A tyrosine on a strand near the N-terminus marked this site on the addiction module toxin RelE from Pasteurellaceae, with polar and charged helix residues nearby. The binder was a nanobody, and both chains were numbered sequentially. Every structure and outcome here came from computational prediction, and none from laboratory measurement.

Target: MYQVYSANKYIQEFIDKKVSDSDYQRLMDVLEFMPNTRPFWGVTRFKYIFLNGIFLLYEIDETNKLVVILGVKFNNERKTFNFTRTPTQIKTIQKWINS

Starting nanobody: QVQLVESGGGLVQAGDSLRLSCAASGRSSSIYTMAWFRQAPGKEREFVAAIYLNDGTTYYADSVRGRFTISKDNAKNTVNLRMNSLKSEDTAIYYCAAFKYVDVDDPSDEDDYDYWGQGTQVTVSS

Computed backbone of the complex, before any changes:
């Protein structure tokens, strides 16, 4: 079982305010128990879930059994993302977004 | 989304020990940090102790270091504060607080905590 955390306060606020209890439980079922089963986001080491219009980007720390949610947004458009940043991942995400 | 409920407060004598508990419910499985703050009458709320639930790392205010111990119960969504060698200046309402994100430099800053309990009174008589 993995421990699941948000990277920052803005991600947590989105989840608290915009994600229904049923969608939250479905997302947490994957992230806590089966996070490795999801596809990678492009050529990055980050994984994603798309559920009921929610796009959720995350990273797994397998050594510590941690999942860190790196970004979350409503995404009805395939090419648009609204991410929040982590201190530990900012360089990688910034480089990928800017390329 | 997270409900925090403190328990274990009461009236005790100086030098006594007391154990506070904080139970988390709701969307509580992703709590990153839990902490205790306290507020004495006429004073601002102050940090007491924090614990990082992922690795058990603890922080203490200088005024309680060596006397208070914060711990987690891995089988339950609870955090405890064991208070030894209580003094009259420990008299306060004790609040449990939590947040769910990793990007925090200072766990003693109350502005980082999104979820708060209603508090439990601790009164230490001499």
């Amino acid at each position: 079982m993995y421990q699941v955390y948000s990277a920052n306060k803005y991600i947590q606020e989105f989840i608290d305010k915009k994600v229904s209890d049923s969608d939250y439980q479905r997302l947490m079922d994957v992230l806590e128990f089966m996070p490795n089963t999801r596809p990678f986001w492009g050529v990055t080491r980050f994984k994603y879930i798309f559920l009921n219009g929610i796009f959720l980007l995350y990273e797994i720390d397998e050594t510590n059994k941690l999942v860190v949610i790196l970004g979350v947004k409503f995404n009805n458009e395939r090419k648009t993302f609204n991410f929040t940043r982590t201190p530990t991942q900012i360089k990688t995400i910034q480089k990928w977004i800017n390329s | 989304q997270v409900q925090l409920v403190e328990s274990g407060g009461g009236l005790v004598q100086a030098g006594d020990s007391l154990r506070l508990s904080c139970a988390a419910s709701g969307r509580s499985s992703s709590i990153y940090t839990m902490a205790w703050f306290r507020q004495a009458p006429g004073k601002e709320r102050e940090f007491v102790a924090a614990i990082y639930l992922n690795d058990g790392t603890t922080y203490y205010a200088d005024s309680v270091r060596g006397r208070f111990t914060i711990s987690k119960d891995n089988a339950k969504n609870t955090v405890n504060l064991r208070m030894n060698s209580l003094k009259s200046e420990d008299t306060a309402i004790y609040y449990c607080a939590a947040f769910k994100y990793v990007d925090v430099d200072d766990p003693s800053d109350e502005d980082d905590y999104d979820y708060w309990g209603q508090g439990t009174q601790v009164t230490v008589s001499s």

At the start, the nanobody's CDR3 paired its backbone with target Ser6 and Ala7, while all three CDRs touched that tyrosine, Tyr5. CDR1 also reached the target's Asp21, Tyr24 and Glu32. Each candidate was made from the best nanobody so far, called the reference, and compared with it.

Mutating lysine 100 to glycine in CDR3 was predicted to strengthen binding. The lysine had rested against target Gln12. Glycine kept the backbone hydrogen bond with target Ser6 and added one from its own backbone to Gln12, perhaps because losing the side chain allowed a closer approach. This candidate became the reference.

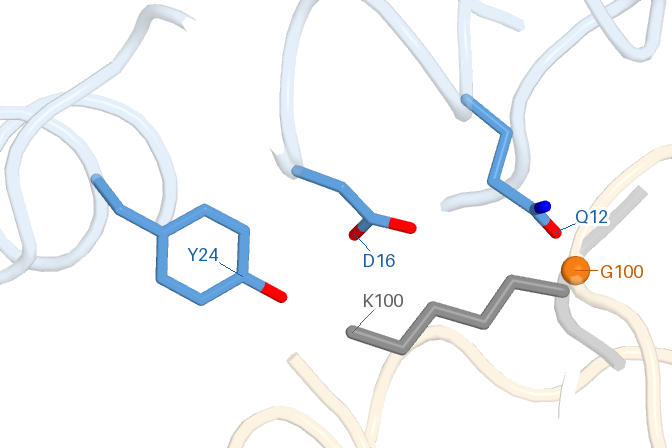
Lysine 100 to glycine, with the old side chain in gray, the new residue in orange and target Gln12, Asp16 and Tyr24 in blue. In every panel, a dashed line is a polar contact in that particular model; the discussion ignores those that don't recur across predictions.

Changing tyrosine 52 to arginine in CDR2 was expected to help. Neither residue made a lasting contact with the target, and binder Ser30 lost its hydrogen bond to target Tyr24, so the contacts did not explain the gain. The mutation was carried forward.

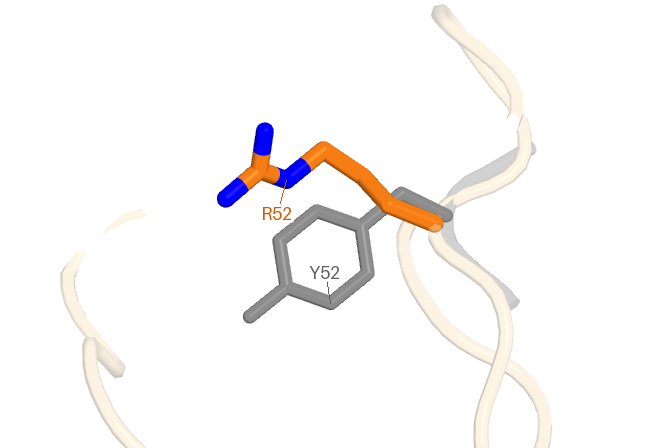
Tyrosine 52 to arginine, with no target residue close enough to draw.

In CDR3, tyrosine 101 to phenylalanine left predicted binding about the same. Both rings lay against target Ser6, Asn8, Lys9 and Gln12, suggesting that the hydroxyl added little. The reference kept its tyrosine.

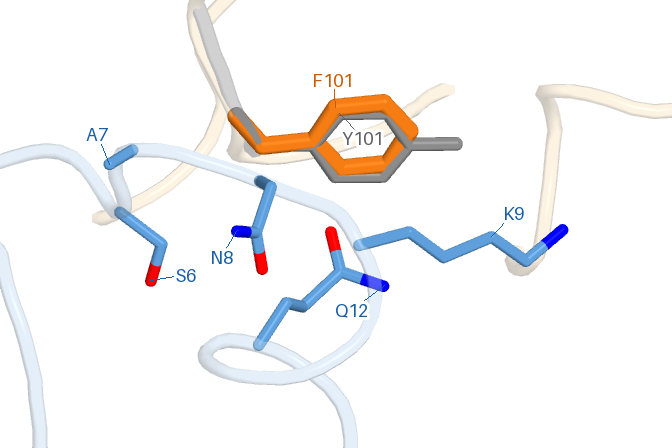
Tyrosine 101 to phenylalanine, beside target Ser6, Asn8, Lys9 and Gln12.

The CDR2 mutation of threonine 57 to arginine was expected neither to help nor to hurt. Even the longer, charged side chain found no steady partner on the target, and it was not adopted.

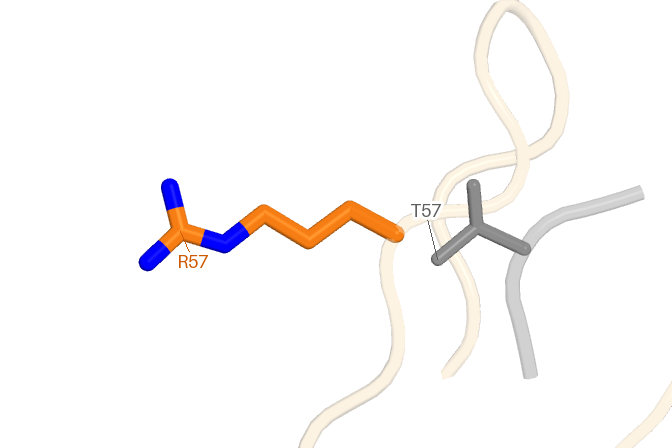
Threonine 57 to arginine, with no target residue within drawing range.

Also in CDR2, asparagine 54 to serine made little predicted difference. Either small polar residue sat against target Tyr5, and the asparagine stayed.

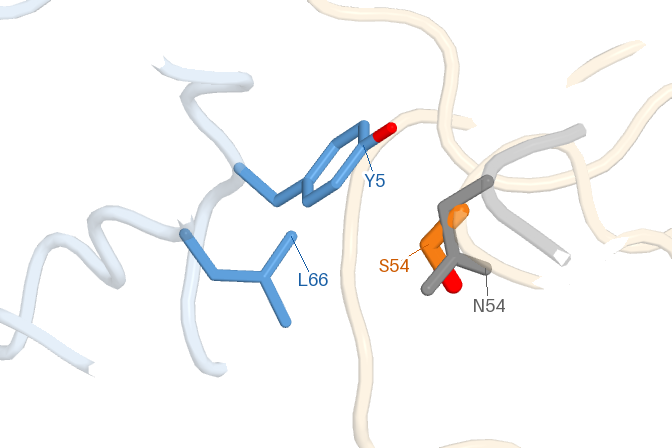
Asparagine 54 to serine, near target Tyr5 and Leu66.

A candidate changing phenylalanine 99 to tyrosine in CDR3 was expected to bind much like the reference. Both rings only grazed target Gln12, and the added hydroxyl gained no bond across the interface. Phenylalanine remained.

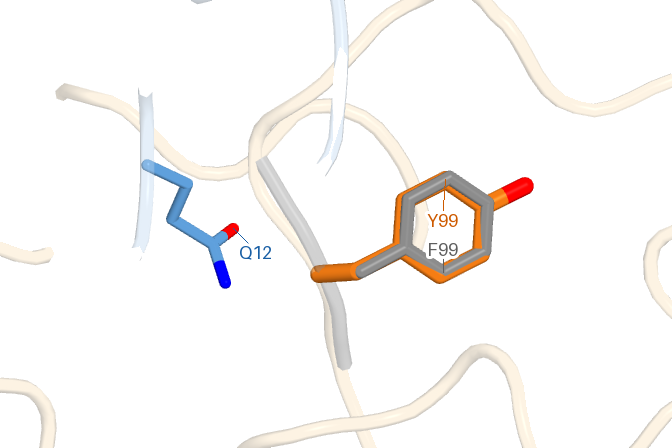
Phenylalanine 99 to tyrosine, near target Gln12.

Together, tyrosine 32 to histidine in CDR1 and aspartate 114 to serine in CDR3 were predicted to strengthen binding. Histidine preserved the ring contact with target Tyr5. The aspartate had formed a salt bridge with target Lys9, but also sat near the like charge of target Glu13. Serine gave up both while keeping a hydrogen bond to target Gln12. Relief of repulsion may have outweighed the lost bridge, although this candidate alone could not separate the two mutations. Both entered the reference.

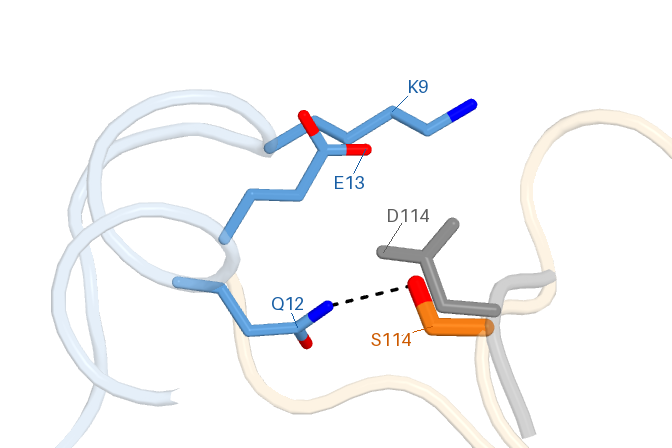
Aspartate 114 to serine, with target Lys9, Gln12 and Glu13.

With serine 30 to methionine in CDR1, predicted binding held roughly level. Serine had only brushed target Val4, Tyr5 and Tyr24, whereas methionine settled against all three and target Met28. The extra packing brought no evident benefit, and the mutation was dropped.

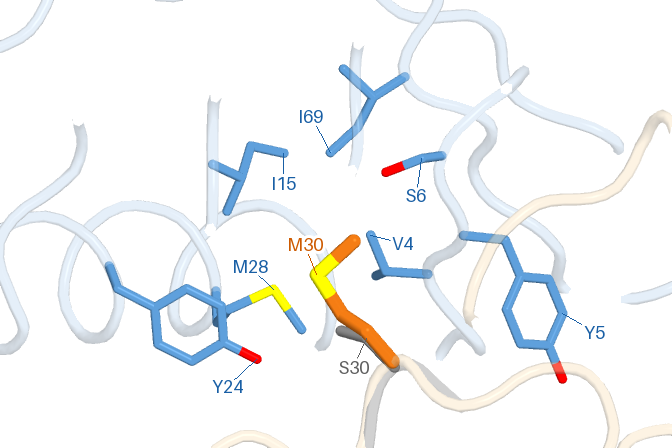
Serine 30 to methionine, among target Val4, Tyr5, Tyr24 and Met28.

Reverting histidine 32 to tyrosine was expected to have little effect. Either ring leaned on target Tyr5. Since this candidate still carried Ser114, it pointed to that serine as the source of the earlier paired gain. The reference retained His32.

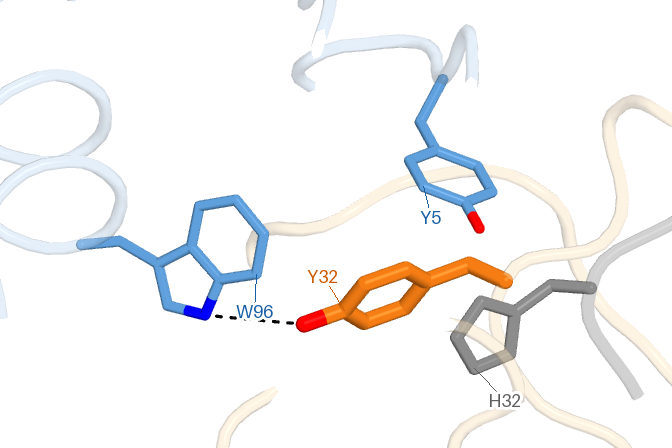
Histidine 32 to tyrosine, near target Tyr5 and Trp96.

Mutating glycine 100 to proline was predicted to weaken binding greatly. The backbone bond with target Ser6 survived, but the one to target Gln12 gave way to simple packing. Binder Tyr101 and Ser114 also lost their contacts with Gln12, and binder Asn54 left target Tyr5. New contacts from binder Arg27 to target Ser20 and Asp21 did not compensate. Proline's rigid ring and missing amide hydrogen probably disturbed the fit of CDR3, and glycine stayed.

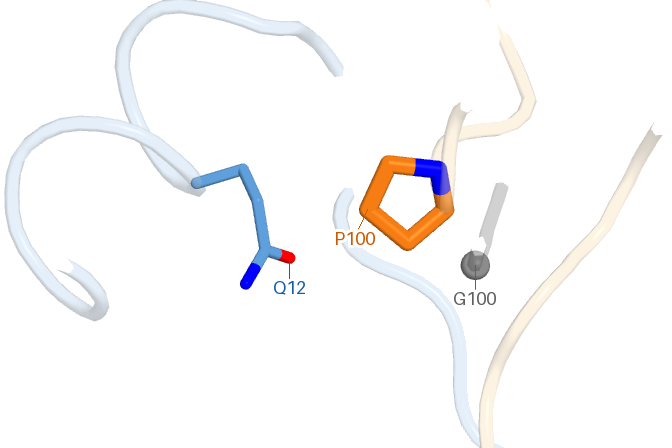
Glycine 100 to proline, beside target Gln12.

In CDR1, arginine 27 to serine was expected to hurt badly. The arginine had hydrogen-bonded to the backbone of target Ile15 and Val19, formed a salt bridge with target Asp21 and lain against target Tyr24. Serine kept only the Tyr24 contact, presumably lacking the reach and charge for the rest. It was rejected.

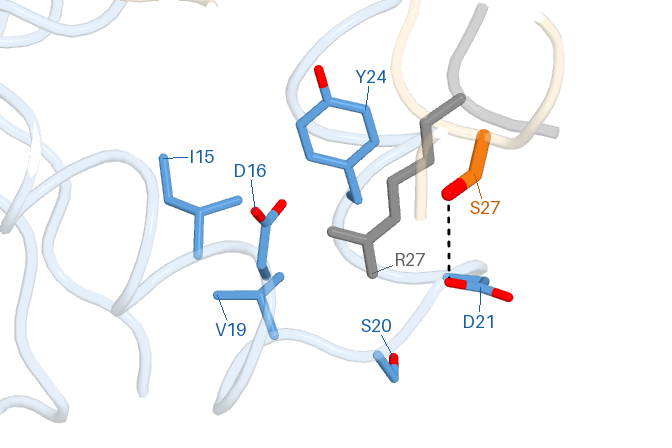
Arginine 27 to serine, with target Ile15, Val19, Asp21 and Tyr24.

Changing asparagine 54 to aspartate neither strengthened nor weakened predicted binding appreciably. The similarly shaped side chain still met target Tyr5, so this CDR2 position seemed to tolerate a negative charge. The reference stood.

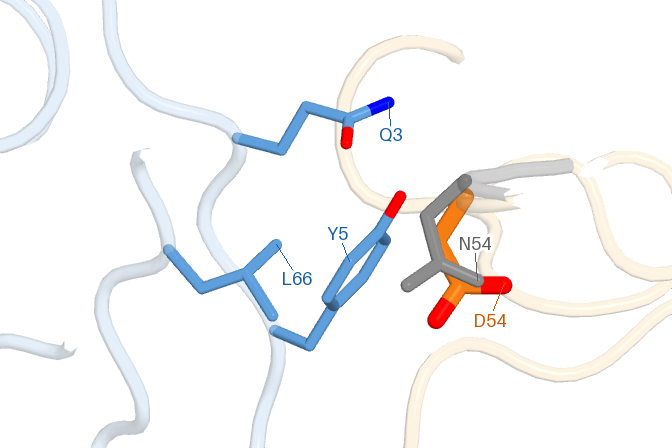
Asparagine 54 to aspartate, near target Gln3, Tyr5 and Leu66.

A candidate combining histidine 32 to tyrosine with phenylalanine 99 to arginine was predicted to weaken binding sharply. Residue 32 still touched target Tyr5 and residue 99 still skimmed target Gln12, so the contacts offered no explanation. Because Tyr32 alone had been harmless, suspicion fell on Arg99, possibly through loss of an aromatic ring that supported CDR3. Neither mutation was kept.

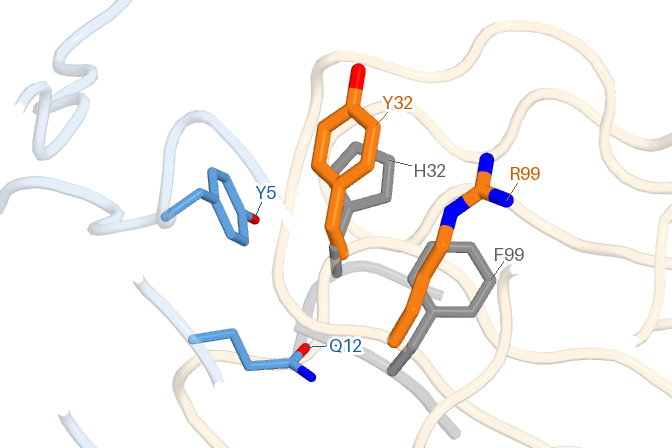
Histidine 32 to tyrosine and phenylalanine 99 to arginine, with target Tyr5 and Gln12.

For arginine 27 to proline, the prediction was much weaker binding. Like serine, proline touched target Tyr24 but could supply neither the salt bridge to target Asp21 nor the hydrogen bonds to the target backbone. Arginine remained.

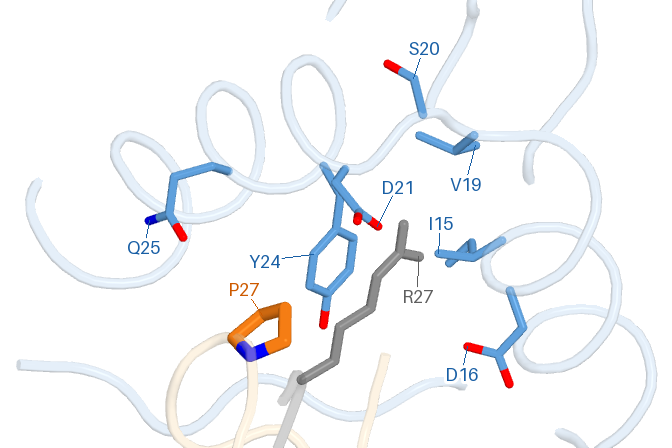
Arginine 27 to proline, with target Ile15, Val19, Asp21 and Tyr24.

Two CDR3 mutations, glycine 100 to leucine and valine 102 to proline, were together expected to hurt severely. Both original residues had paired with the backbone of target Ser6, and the valine had also covered target Tyr5 and Ala7. The candidate could not be placed reliably on the target, so its contacts were unknown. Leucine may have crowded the interface, or proline may have broken the pairing. Both were discarded.

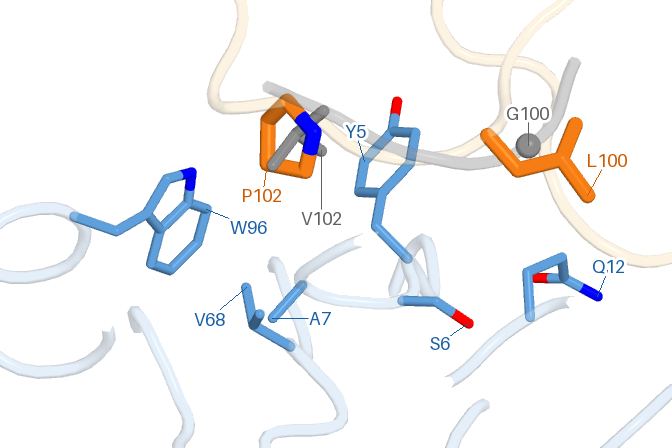
Glycine 100 to leucine and valine 102 to proline, with target Tyr5, Ser6, Ala7 and Gln12.

Pairing arginine 27 to valine in CDR1 with aspartate 103 to threonine in CDR3 was predicted to weaken binding substantially. Valine held on to target Tyr24 alone. Threonine still hydrogen-bonded to the backbone of target Ala7, but lacked the aspartate's backbone-to-backbone pairing there and its packing against target Asn8. Losing the arginine could have been enough, though the threonine's share was not isolated. The reference was unchanged.

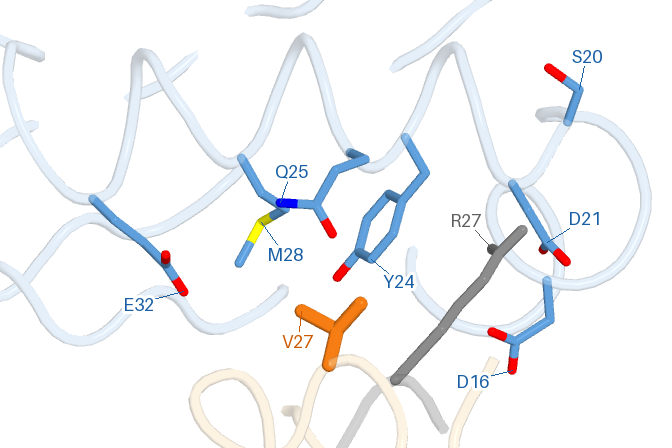
Arginine 27 to valine, near target Asp16, Asp21 and Tyr24.

The CDR1 mutation of serine 29 to tyrosine was expected to hurt. A hydrogen bond to target Glu32 was replaced by glancing contacts with target Gln3, Val4, Tyr24, Gln25 and Glu32. The bulky ring apparently could not put its hydroxyl where the serine's had been, and serine was retained.

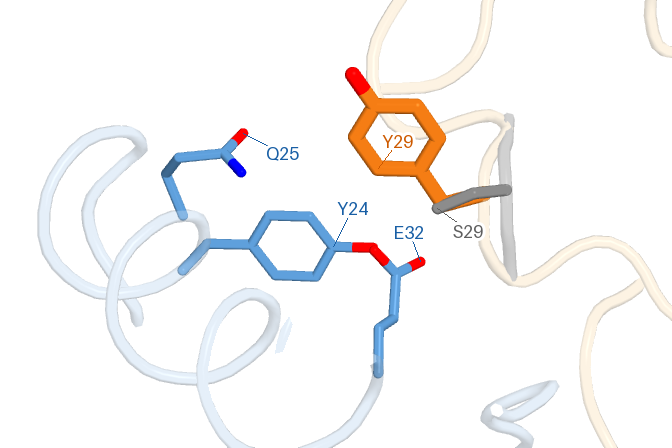
Serine 29 to tyrosine, near target Tyr24, Gln25 and Glu32.

Changing arginine 27 to phenylalanine in CDR1 and tyrosine 115 to arginine in CDR3 was predicted to weaken binding by a wide margin. Phenylalanine lay against target Tyr24, Gln25 and Met28 but made none of the arginine's polar bonds. Arg115 stayed against target Gln12 and exchanged the tyrosine's hydrogen bond and packing with target Asp16 for a salt bridge. Binder Gln1 took up contacts with target Ile15, Val19 and Tyr24, while binder Asn54 lost target Tyr5 and binder Asp103 lost its pairing with target Ala7. The result matched the other losses of Arg27, although Arg115 may have contributed. The candidate was set aside.

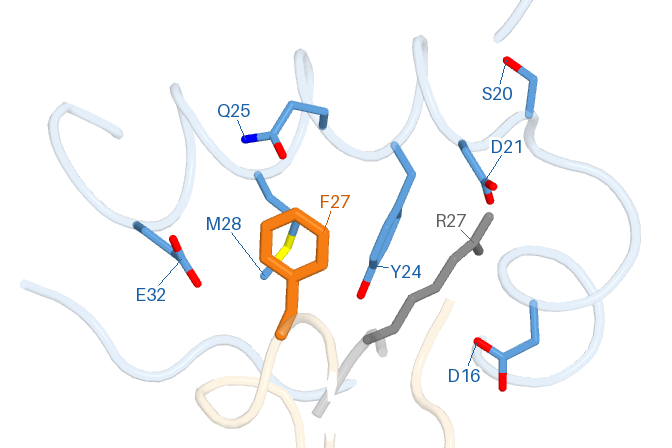
Arginine 27 to phenylalanine, with target Asp21, Tyr24, Gln25 and Met28.

The best design overall combined tyrosine 32 to histidine, tyrosine 52 to arginine, lysine 100 to glycine and aspartate 114 to serine. Together they were predicted to strengthen binding greatly over the start, with a confidently modelled interface.

Final nanobody: QVQLVESGGGLVQAGDSLRLSCAASGRSSSIHTMAWFRQAPGKEREFVAAIRLNDGTTYYADSVRGRFTISKDNAKNTVNLRMNSLKSEDTAIYYCAAFGYVDVDDPSDEDDYSYWGQGTQVTVSS

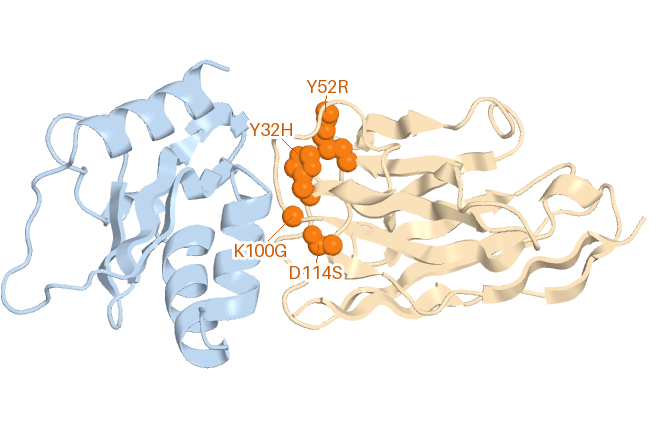
The final complex, with the target in pale blue, the binder in pale orange and side chains that differ from the start as orange spheres.

The predictions favored a binder with arginine at position 27, long and charged enough to join target Asp21 to the backbone of target Ile15 and Val19. They also favored a CDR3 whose residues 100 to 103 followed the backbone of target Ser6 and Ala7, with glycine at 100 and either tyrosine or phenylalanine at 101. Small hydroxyl side chains suited binder position 29, facing target Glu32, and position 114, facing target Gln12. Arginine was preferred at binder position 52 without an evident contact, while positions 30, 32, 54 and 57 tolerated the alternatives tried. The changes to avoid in the binder were replacing Arg27, putting proline in the paired stretch of CDR3, placing a bulky ring at 29 and, less certainly, using arginine at 99 or an acidic residue beside target Glu13.